The target is a bacterial four-helix bundle protein, with this sequence: MRRRTKQAALRIIRLFQQLPRTGEASVLGKQLLRASTSVAANFRAACRGRSSAEWYAKLCIGVEEADETLFWLELLGDANIFSKARLANLEQEYKEIVSILASIRKKAKAKS

Its binding site is a helical surface where leucine, valine and aromatic side chains lie among many acidic ones. The binder is a 77-residue minibinder that faces the site with its third and fourth helices, starting from this sequence: GKRRLLRIAQRLAAAPEIDFADARRHLPVMREFGRTDGYGKKFADVIEVAINRRDPIIARKTLQRLAKRVASVIARQ

Structure prediction before any mutation:
Amino acid sequence: MRRRTKQAALRIIRLFQQLPRTGEASVLGKQLLRASTSVAANFRAACRGRSSAEWYAKLCIGVEEADETLFWLELLGDANIFSKARLANLEQEYKEIVSILASIRKKAKAKS
Amino acid sequence: GKRRLLRIAQRLAAAPEIDFADARRHLPVMREFGRTDGYGKKFADVIEVAINRRDPIIARKTLQRLAKRVASVIARQ
């Protein structure tokens, strides 16, 4: 997951570099970049945590930021800023990231 | 408060066509929520841009997400 969330964030950075510099694209792009990089950062922090409370807290943030990333990707496609075909693989990757992190968080809560 | 914002966001998002003038009138209430909730701030910023561009797709979807966030915050109280 550390490598996977980092690689997904790098794909978002490349997408961000290709955004048109219009008002909607700029606002959505900034939100997308912040959320996606936060997923990677918070999962890395969760892995470096030394308590179950810290592990769970960082996982919660990671799940929320991954779901937010997916929402911004959906809006980019729905608004035709990028084609849905162009976004499909990245949307699928963040759907999987949300699912995996939510599952890990659920297991972490059950054991606390 | 938060319950008033929830009703406003739900009503604005449920309209058959987005009333951009009405949505703009309620931006201050959305920004007030955003002063204490980081997701609220993000959604208010995006809603304002959608209103300025008269983009009904972004406006409706972001209003719906704002309503879900406000409901979530109320439920935690």

Every structure and every effect on binding here is computed rather than measured. Each round mutates the template, meaning the best design so far, and is compared with it.

Round 1. Does V49F confer improved recognition of the target?

Prediction: Yes, recognition improves. In the binder's third helix, V49 rests against target E24 and V27. Phenylalanine keeps both contacts and reaches target G23, where the absence of a side chain plausibly leaves room for a ring. Binder R53 also gains a salt bridge to target E24, and binder Y39 a hydrogen bond to target E65, though some packing is lost elsewhere. V49F joins the template.

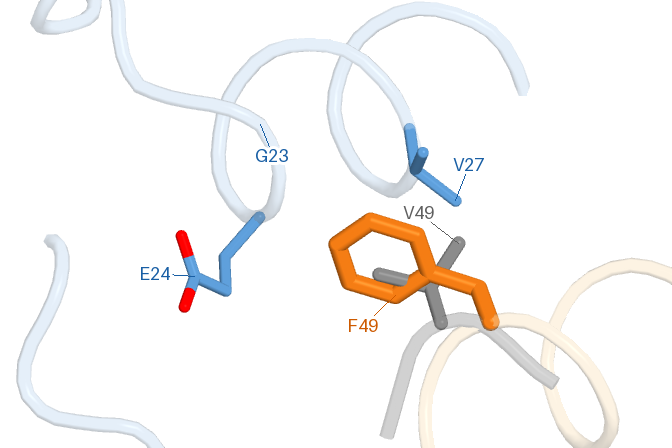
V49F beside target G23, E24 and V27, with the old side chain gray, the new one orange and target residues blue. Only one of the repeated predictions is pictured each time, with dashes for its possible hydrogen bonds; the discussion ignores those that don't recur across predictions.

Round 2. Does R65V undermine what the template already does well against the target?

Prediction: Yes, severely. Binder R65, in the fourth helix, forms salt bridges with target D67 and E68 and lies against target F71. Valine has neither the charge nor the reach, which may be why the variant has no reliable bound position. R65 stays.

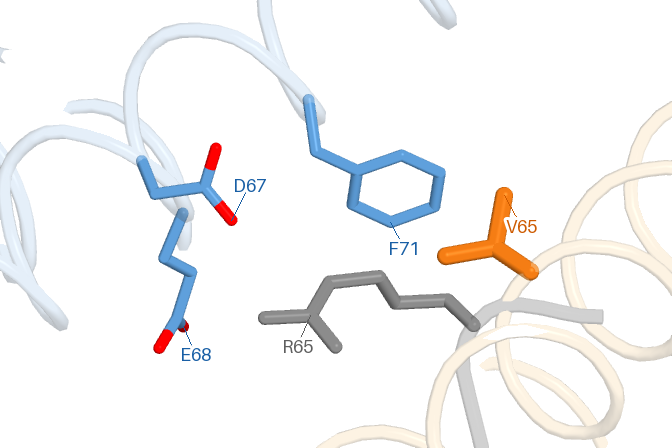
R65V with target D67, E68 and F71.

Round 3. How does V46A+F49V+I74L look for binding?

Prediction: Poor; binding deteriorates sharply, and the binder cannot be placed with confidence. In the template, V46 touches target W72, F49 covers target G23, E24 and V27, and I74 in the fourth helix makes no lasting contact. Shrinking two third-helix side chains probably removes useful packing, but no single mutation can be blamed. None is kept.

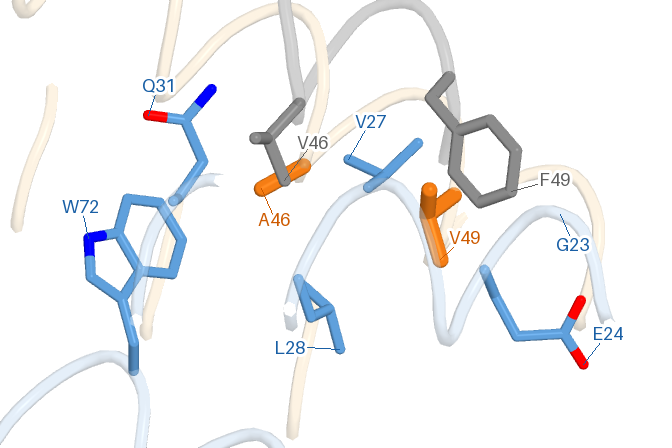
F49V and V46A with target G23, E24, V27, L28, Q31 and W72.

Round 4. Is this binder improved by R53S?

Prediction: It appears not; binding worsens greatly, with no dependable complex. Binder R53, at the end of the third helix, pairs with target E24. Serine is short and neutral, so it likely gives up both contact and favorable charge at this acidic spot. The template keeps R53.

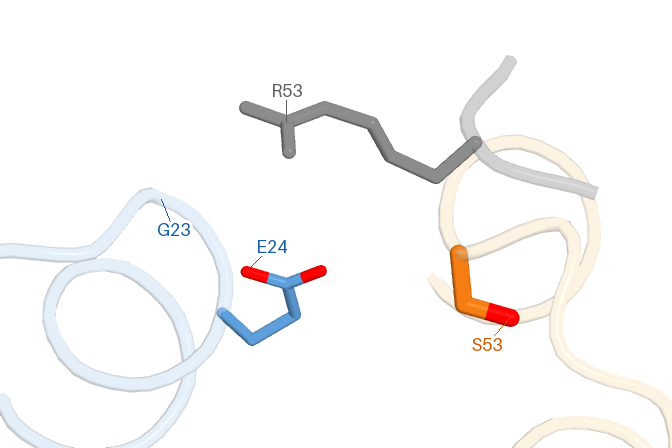
R53S laid onto the template's pose, near target G23 and E24.

Round 5. Could R65I cost the binder some of its grip on the target?

Prediction: Yes, the grip loosens drastically, and the bound arrangement becomes uncertain. Isoleucine offers target F71 more hydrocarbon than valine does, but it cannot replace the salt bridges to target D67 and E68 either. Both results suggest that a branched hydrophobic residue is no substitute for this long, positive one. R65 remains.

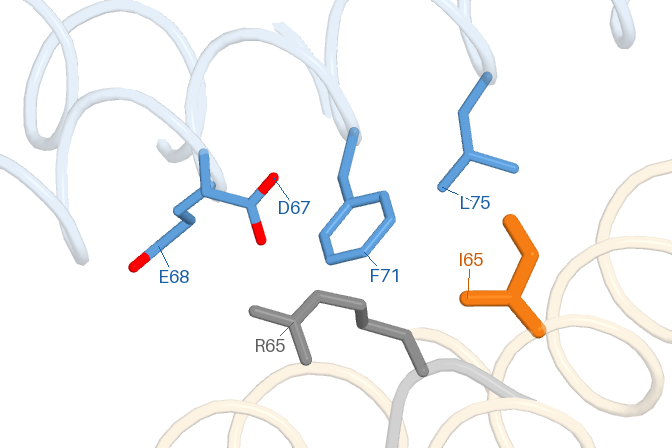
R65I with target D67, E68, F71 and L75.

Round 6. Does Y39R+T62S+R69H confer improved recognition of the target?

Prediction: No, recognition is much worse, and no convincing binding mode emerges. In the template's third helix, Y39 lies against target E64, E65 and E68, hydrogen bonding to E65. In its fourth, T62 grazes target F71 and L75, and R69 pairs with target E64. Histidine is mostly neutral and would probably lose that pairing, but the three effects cannot be separated. The set is dropped.

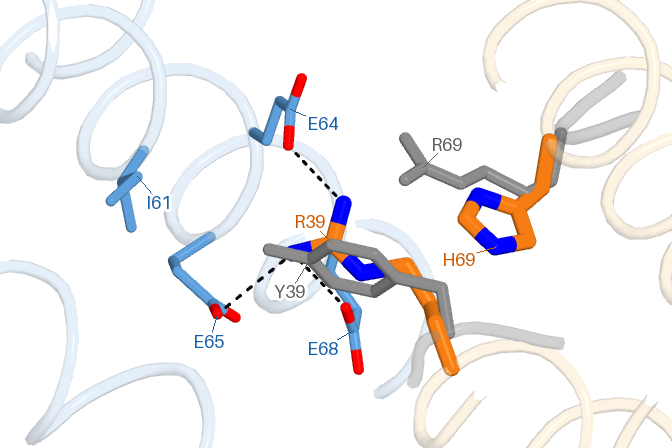
Y39R and R69H with target I61, E64, E65 and E68.

Round 7. Does K42R undermine what the template already does well?

Prediction: No, it builds on it, and by a large margin. Binder K42, in the third helix, touches target Q31 and sits near the positive target R34. Arginine remains close to that like charge, but now packs against both residues and forms a salt bridge with target E68. Its longer reach and broad, flat tip may allow this combination. Binder I58 also picks up target L28. K42R is carried forward.

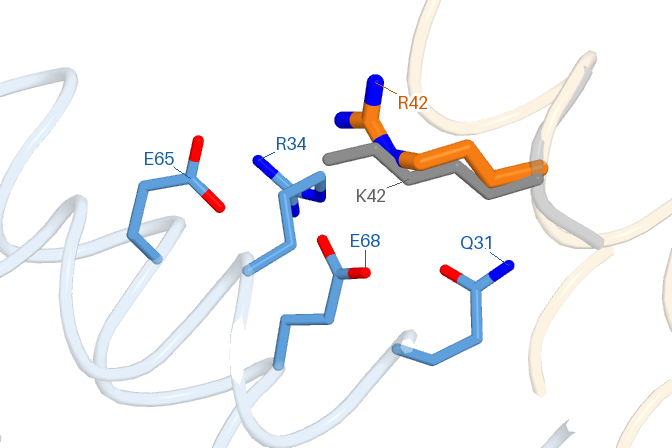
K42R with target Q31, R34, E65 and E68.

Round 8. How does F49L look for binding?

Prediction: Poor; binding falls steeply. Leucine still meets target E24 and V27 but misses G23, and packing shifts elsewhere, with binder I57 leaving target A79 and binder I58 leaving target L28. Valine also misses G23, so the ring seems to matter, although the contacts do not explain why leucine costs so much. F49 is retained.

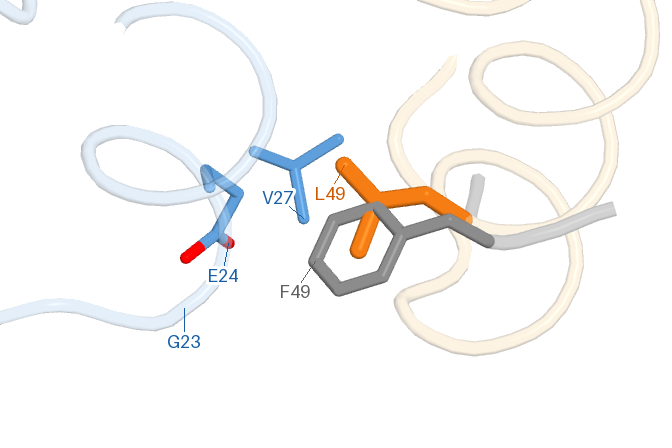
F49L with target G23, E24 and V27.

Round 9. Is this binder improved by R76K?

Prediction: It appears not; little changes. Near the end of the binder's fourth helix, lysine makes the same salt bridge to target E64 as arginine, so either positive side chain seems adequate. The template keeps R76.

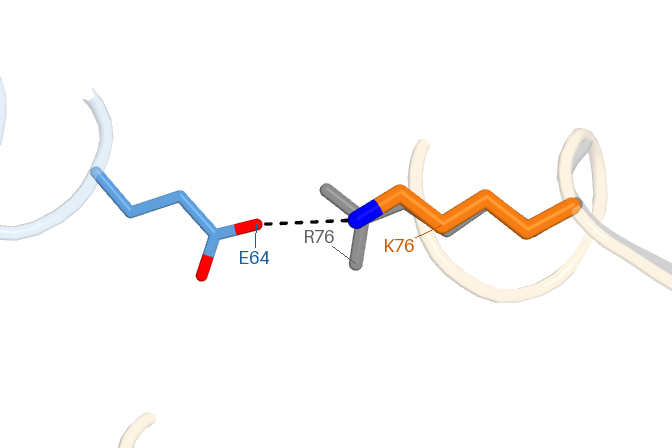
R76K with target E64.

Round 10. Could F43L+D55N+K61R cost the binder some of its grip?

Prediction: No, the grip tightens. In the binder's third helix, L43 preserves phenylalanine's contacts with target F71 and W72. In the following loop, D55N removes a negative charge beside target E24. In the fourth helix, R61 keeps lysine's contact with target L75 and its salt bridge to target D78, and adds a bridge to target E74. Binder T62 settles against target F71, while some other packing lapses. Better charge matching is a plausible cause, though no mutation is tested alone. All three enter the template.

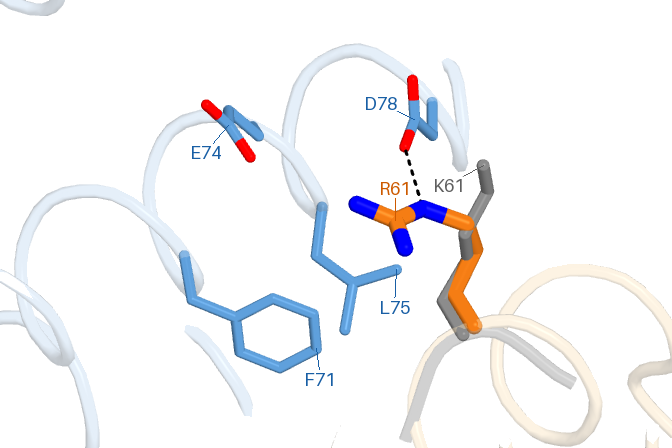
K61R with target F71, E74, L75 and D78.

Round 11. Does Y39H confer improved recognition of the target?

Prediction: No; recognition is essentially unaffected. Binder Y39 now leans only on target E68. Histidine keeps that contact and adds a hydrogen bond to it, perhaps worth little where water can bond just as well. Y39 stays.

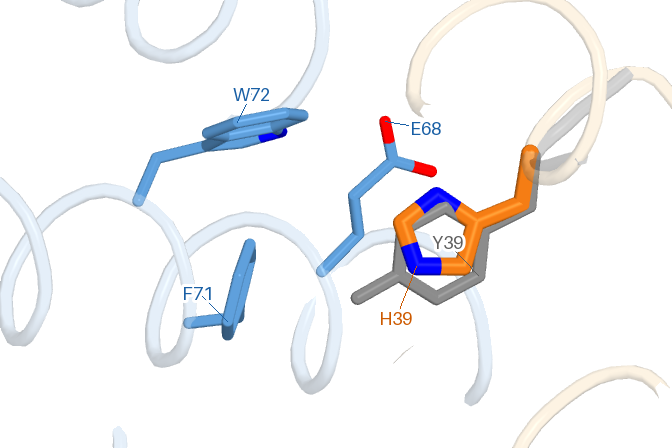
Y39H with target E68, F71 and W72.

Round 12. Does R54G undermine what the template already does well?

Prediction: No, it keeps pace. Neither arginine nor glycine at this binder loop position makes a lasting contact with the target, which probably explains why this positive charge is dispensable. The template is unchanged.

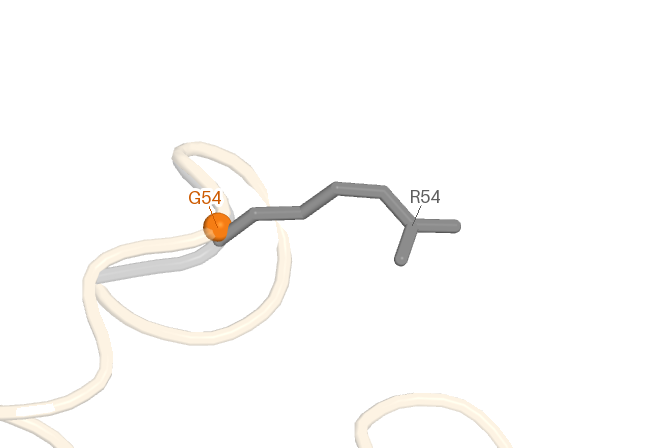
R54G, with no target residue near enough to be drawn.

Round 13. How does L43W+I57F+I58F look for binding?

Prediction: Poor; binding deteriorates greatly. At binder position 43, tryptophan gives up target F71 and W72 for target E68. In the binder's fourth helix, F57 adds target L75 to the existing D78 contact, and F58 adds target L28 to E24, L75 and A79. Binder R61 takes over from T62 on target F71. Three larger side chains may distort the fit despite the new contacts, but their individual shares are unknown. None is adopted.

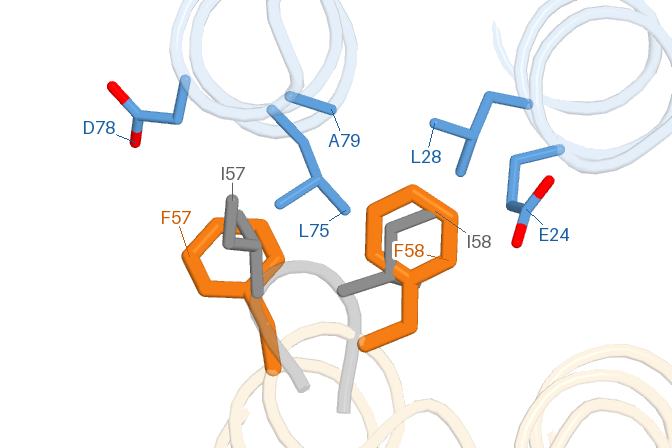
I58F and I57F with target E24, L28, L75, D78 and A79.

Round 14. Is this binder improved by I58E?

Prediction: It appears not; binding is far worse, and the binder has no trustworthy placement. Binder I58 nestles against target E24, L75 and A79. Glutamate would put a charge against nonpolar side chains and next to another acid, both likely penalties. I58 is kept.

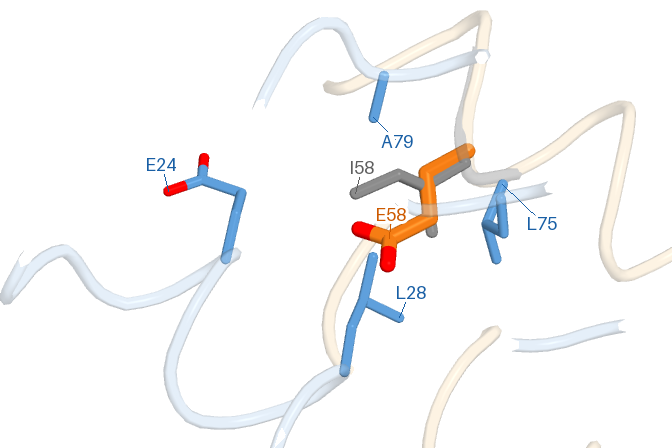
I58E laid onto the template's pose, with target E24, L28, L75 and A79.

Round 15. Could V46Y cost the binder some of its grip?

Prediction: Yes, a great deal of it. Binder V46 fits against target Q31 and W72. Tyrosine spreads over target V27, L28, W72 and L75 and hydrogen bonds to the backbone of target E24. However, binder I58 loses target L75 and binder T62 loses target F71, suggesting that the bulky ring displaces the fourth helix. V46 remains.

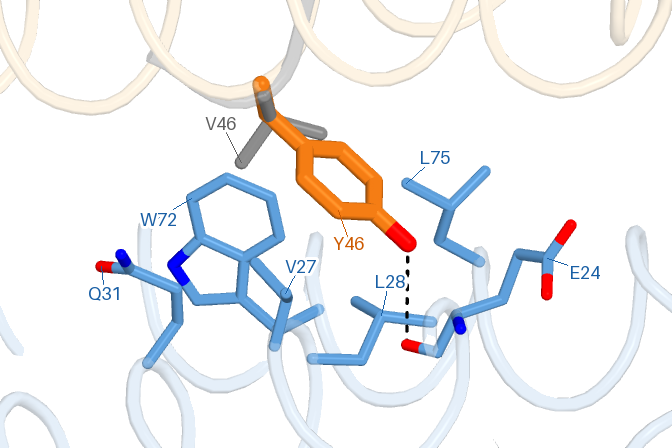
V46Y with target E24, V27, L28, Q31, W72 and L75.

Round 16. Does Y39Q confer improved recognition of the target?

Prediction: No; recognition stays about level. Glutamine rests on target E68 as tyrosine does, so binder position 39 apparently needs no ring. Extra packing by binder V46, I57 and I58 brings no clear benefit, and the template keeps Y39.

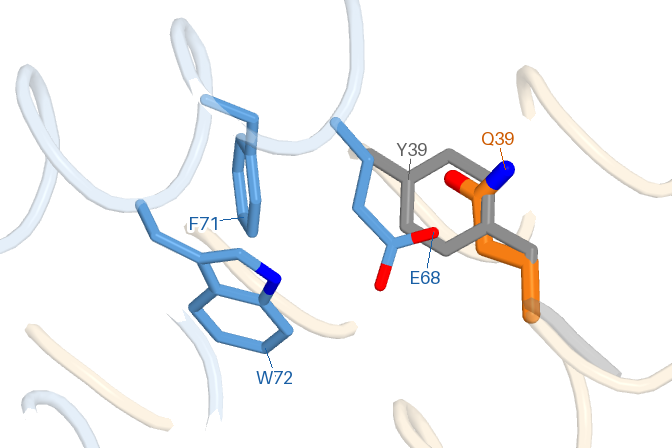
Y39Q with target E68, F71 and W72.

Round 17. Does N55L undermine what the template already does well?

Prediction: No, it keeps pace. In the binder loop, both neutral side chains only brush target E24. Binder R53 loses its salt bridge to that residue, and binder I58 and T62 lose some packing, without evident cost. The damage from R53S may therefore involve more than that bridge. N55 stays.

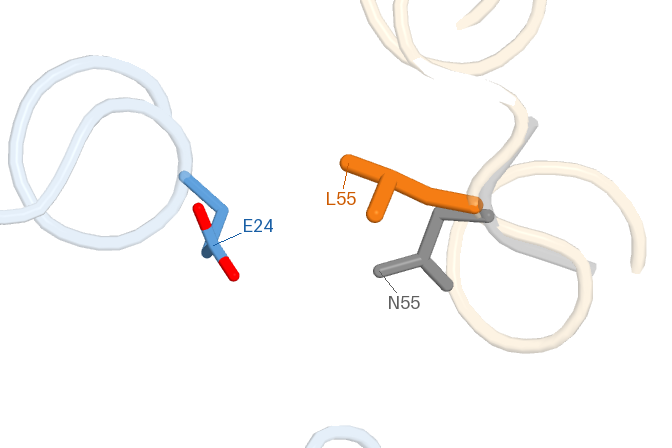
N55L with target E24.

Round 18. How does Y39W look for binding?

Prediction: Unremarkable, with binding about the same. Tryptophan keeps the contact with target E68 and extends to target F71 and W72, while binder L43 loses W72. One contact may simply be traded for another. Y39 is retained.

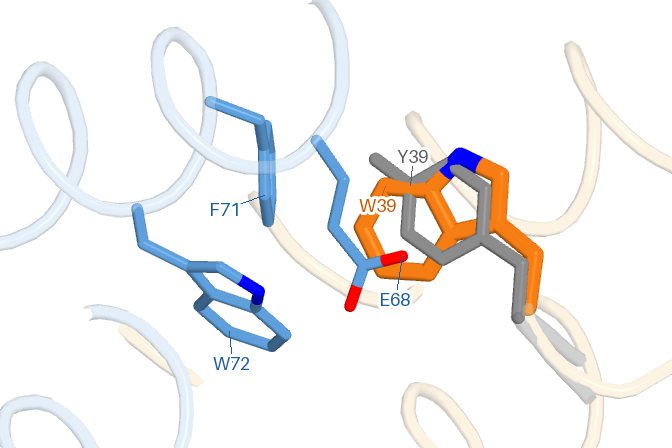
Y39W with target E68, F71 and W72.

The best design overall is the template from round 10, which carries K42R+F43L+V49F+D55N+K61R and is predicted to bind far better than the start, with a confidently modelled interface. Its sequence is: GKRRLLRIAQRLAAAPEIDFADARRHLPVMREFGRTDGYGKRLADVIEFAINRRNPIIARRTLQRLAKRVASVIARQ

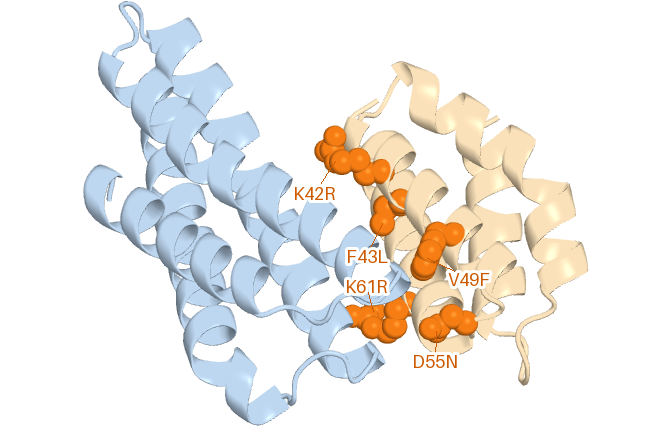
The whole final complex, with the target pale blue, the binder pale orange and side chains that differ from the start as orange spheres.

What does this target want from a binder?

The predictions favor a closely fitted hydrophobic center bordered by long, positive side chains. The clearest single gains are binder F49, whose ring covers target G23, E24 and V27, and binder R42, which reaches target E68. In the center, they favor the moderate size of binder L43, V46 and I58, against the patch formed by target F71, W72, L75 and A79.

Around that patch, the predictions favor keeping binder R65 by target D67 and F71, and binder R53 by target E24. Binder R61 pairs with target E74 and D78, binder R69 pairs with target E64, and a neutral binder residue 55 avoids a like charge beside target E24, though the support for these three choices comes from combined mutations. There is latitude at binder positions 39 (histidine, glutamine or tryptophan), 54 (glycine), 55 (leucine) and 76 (lysine).

The predictions disfavor shorter, uncharged replacements for binder R53 or R65, removing the ring at 49, an acid at 58, and crowding the center with large aromatics, even when those add contacts.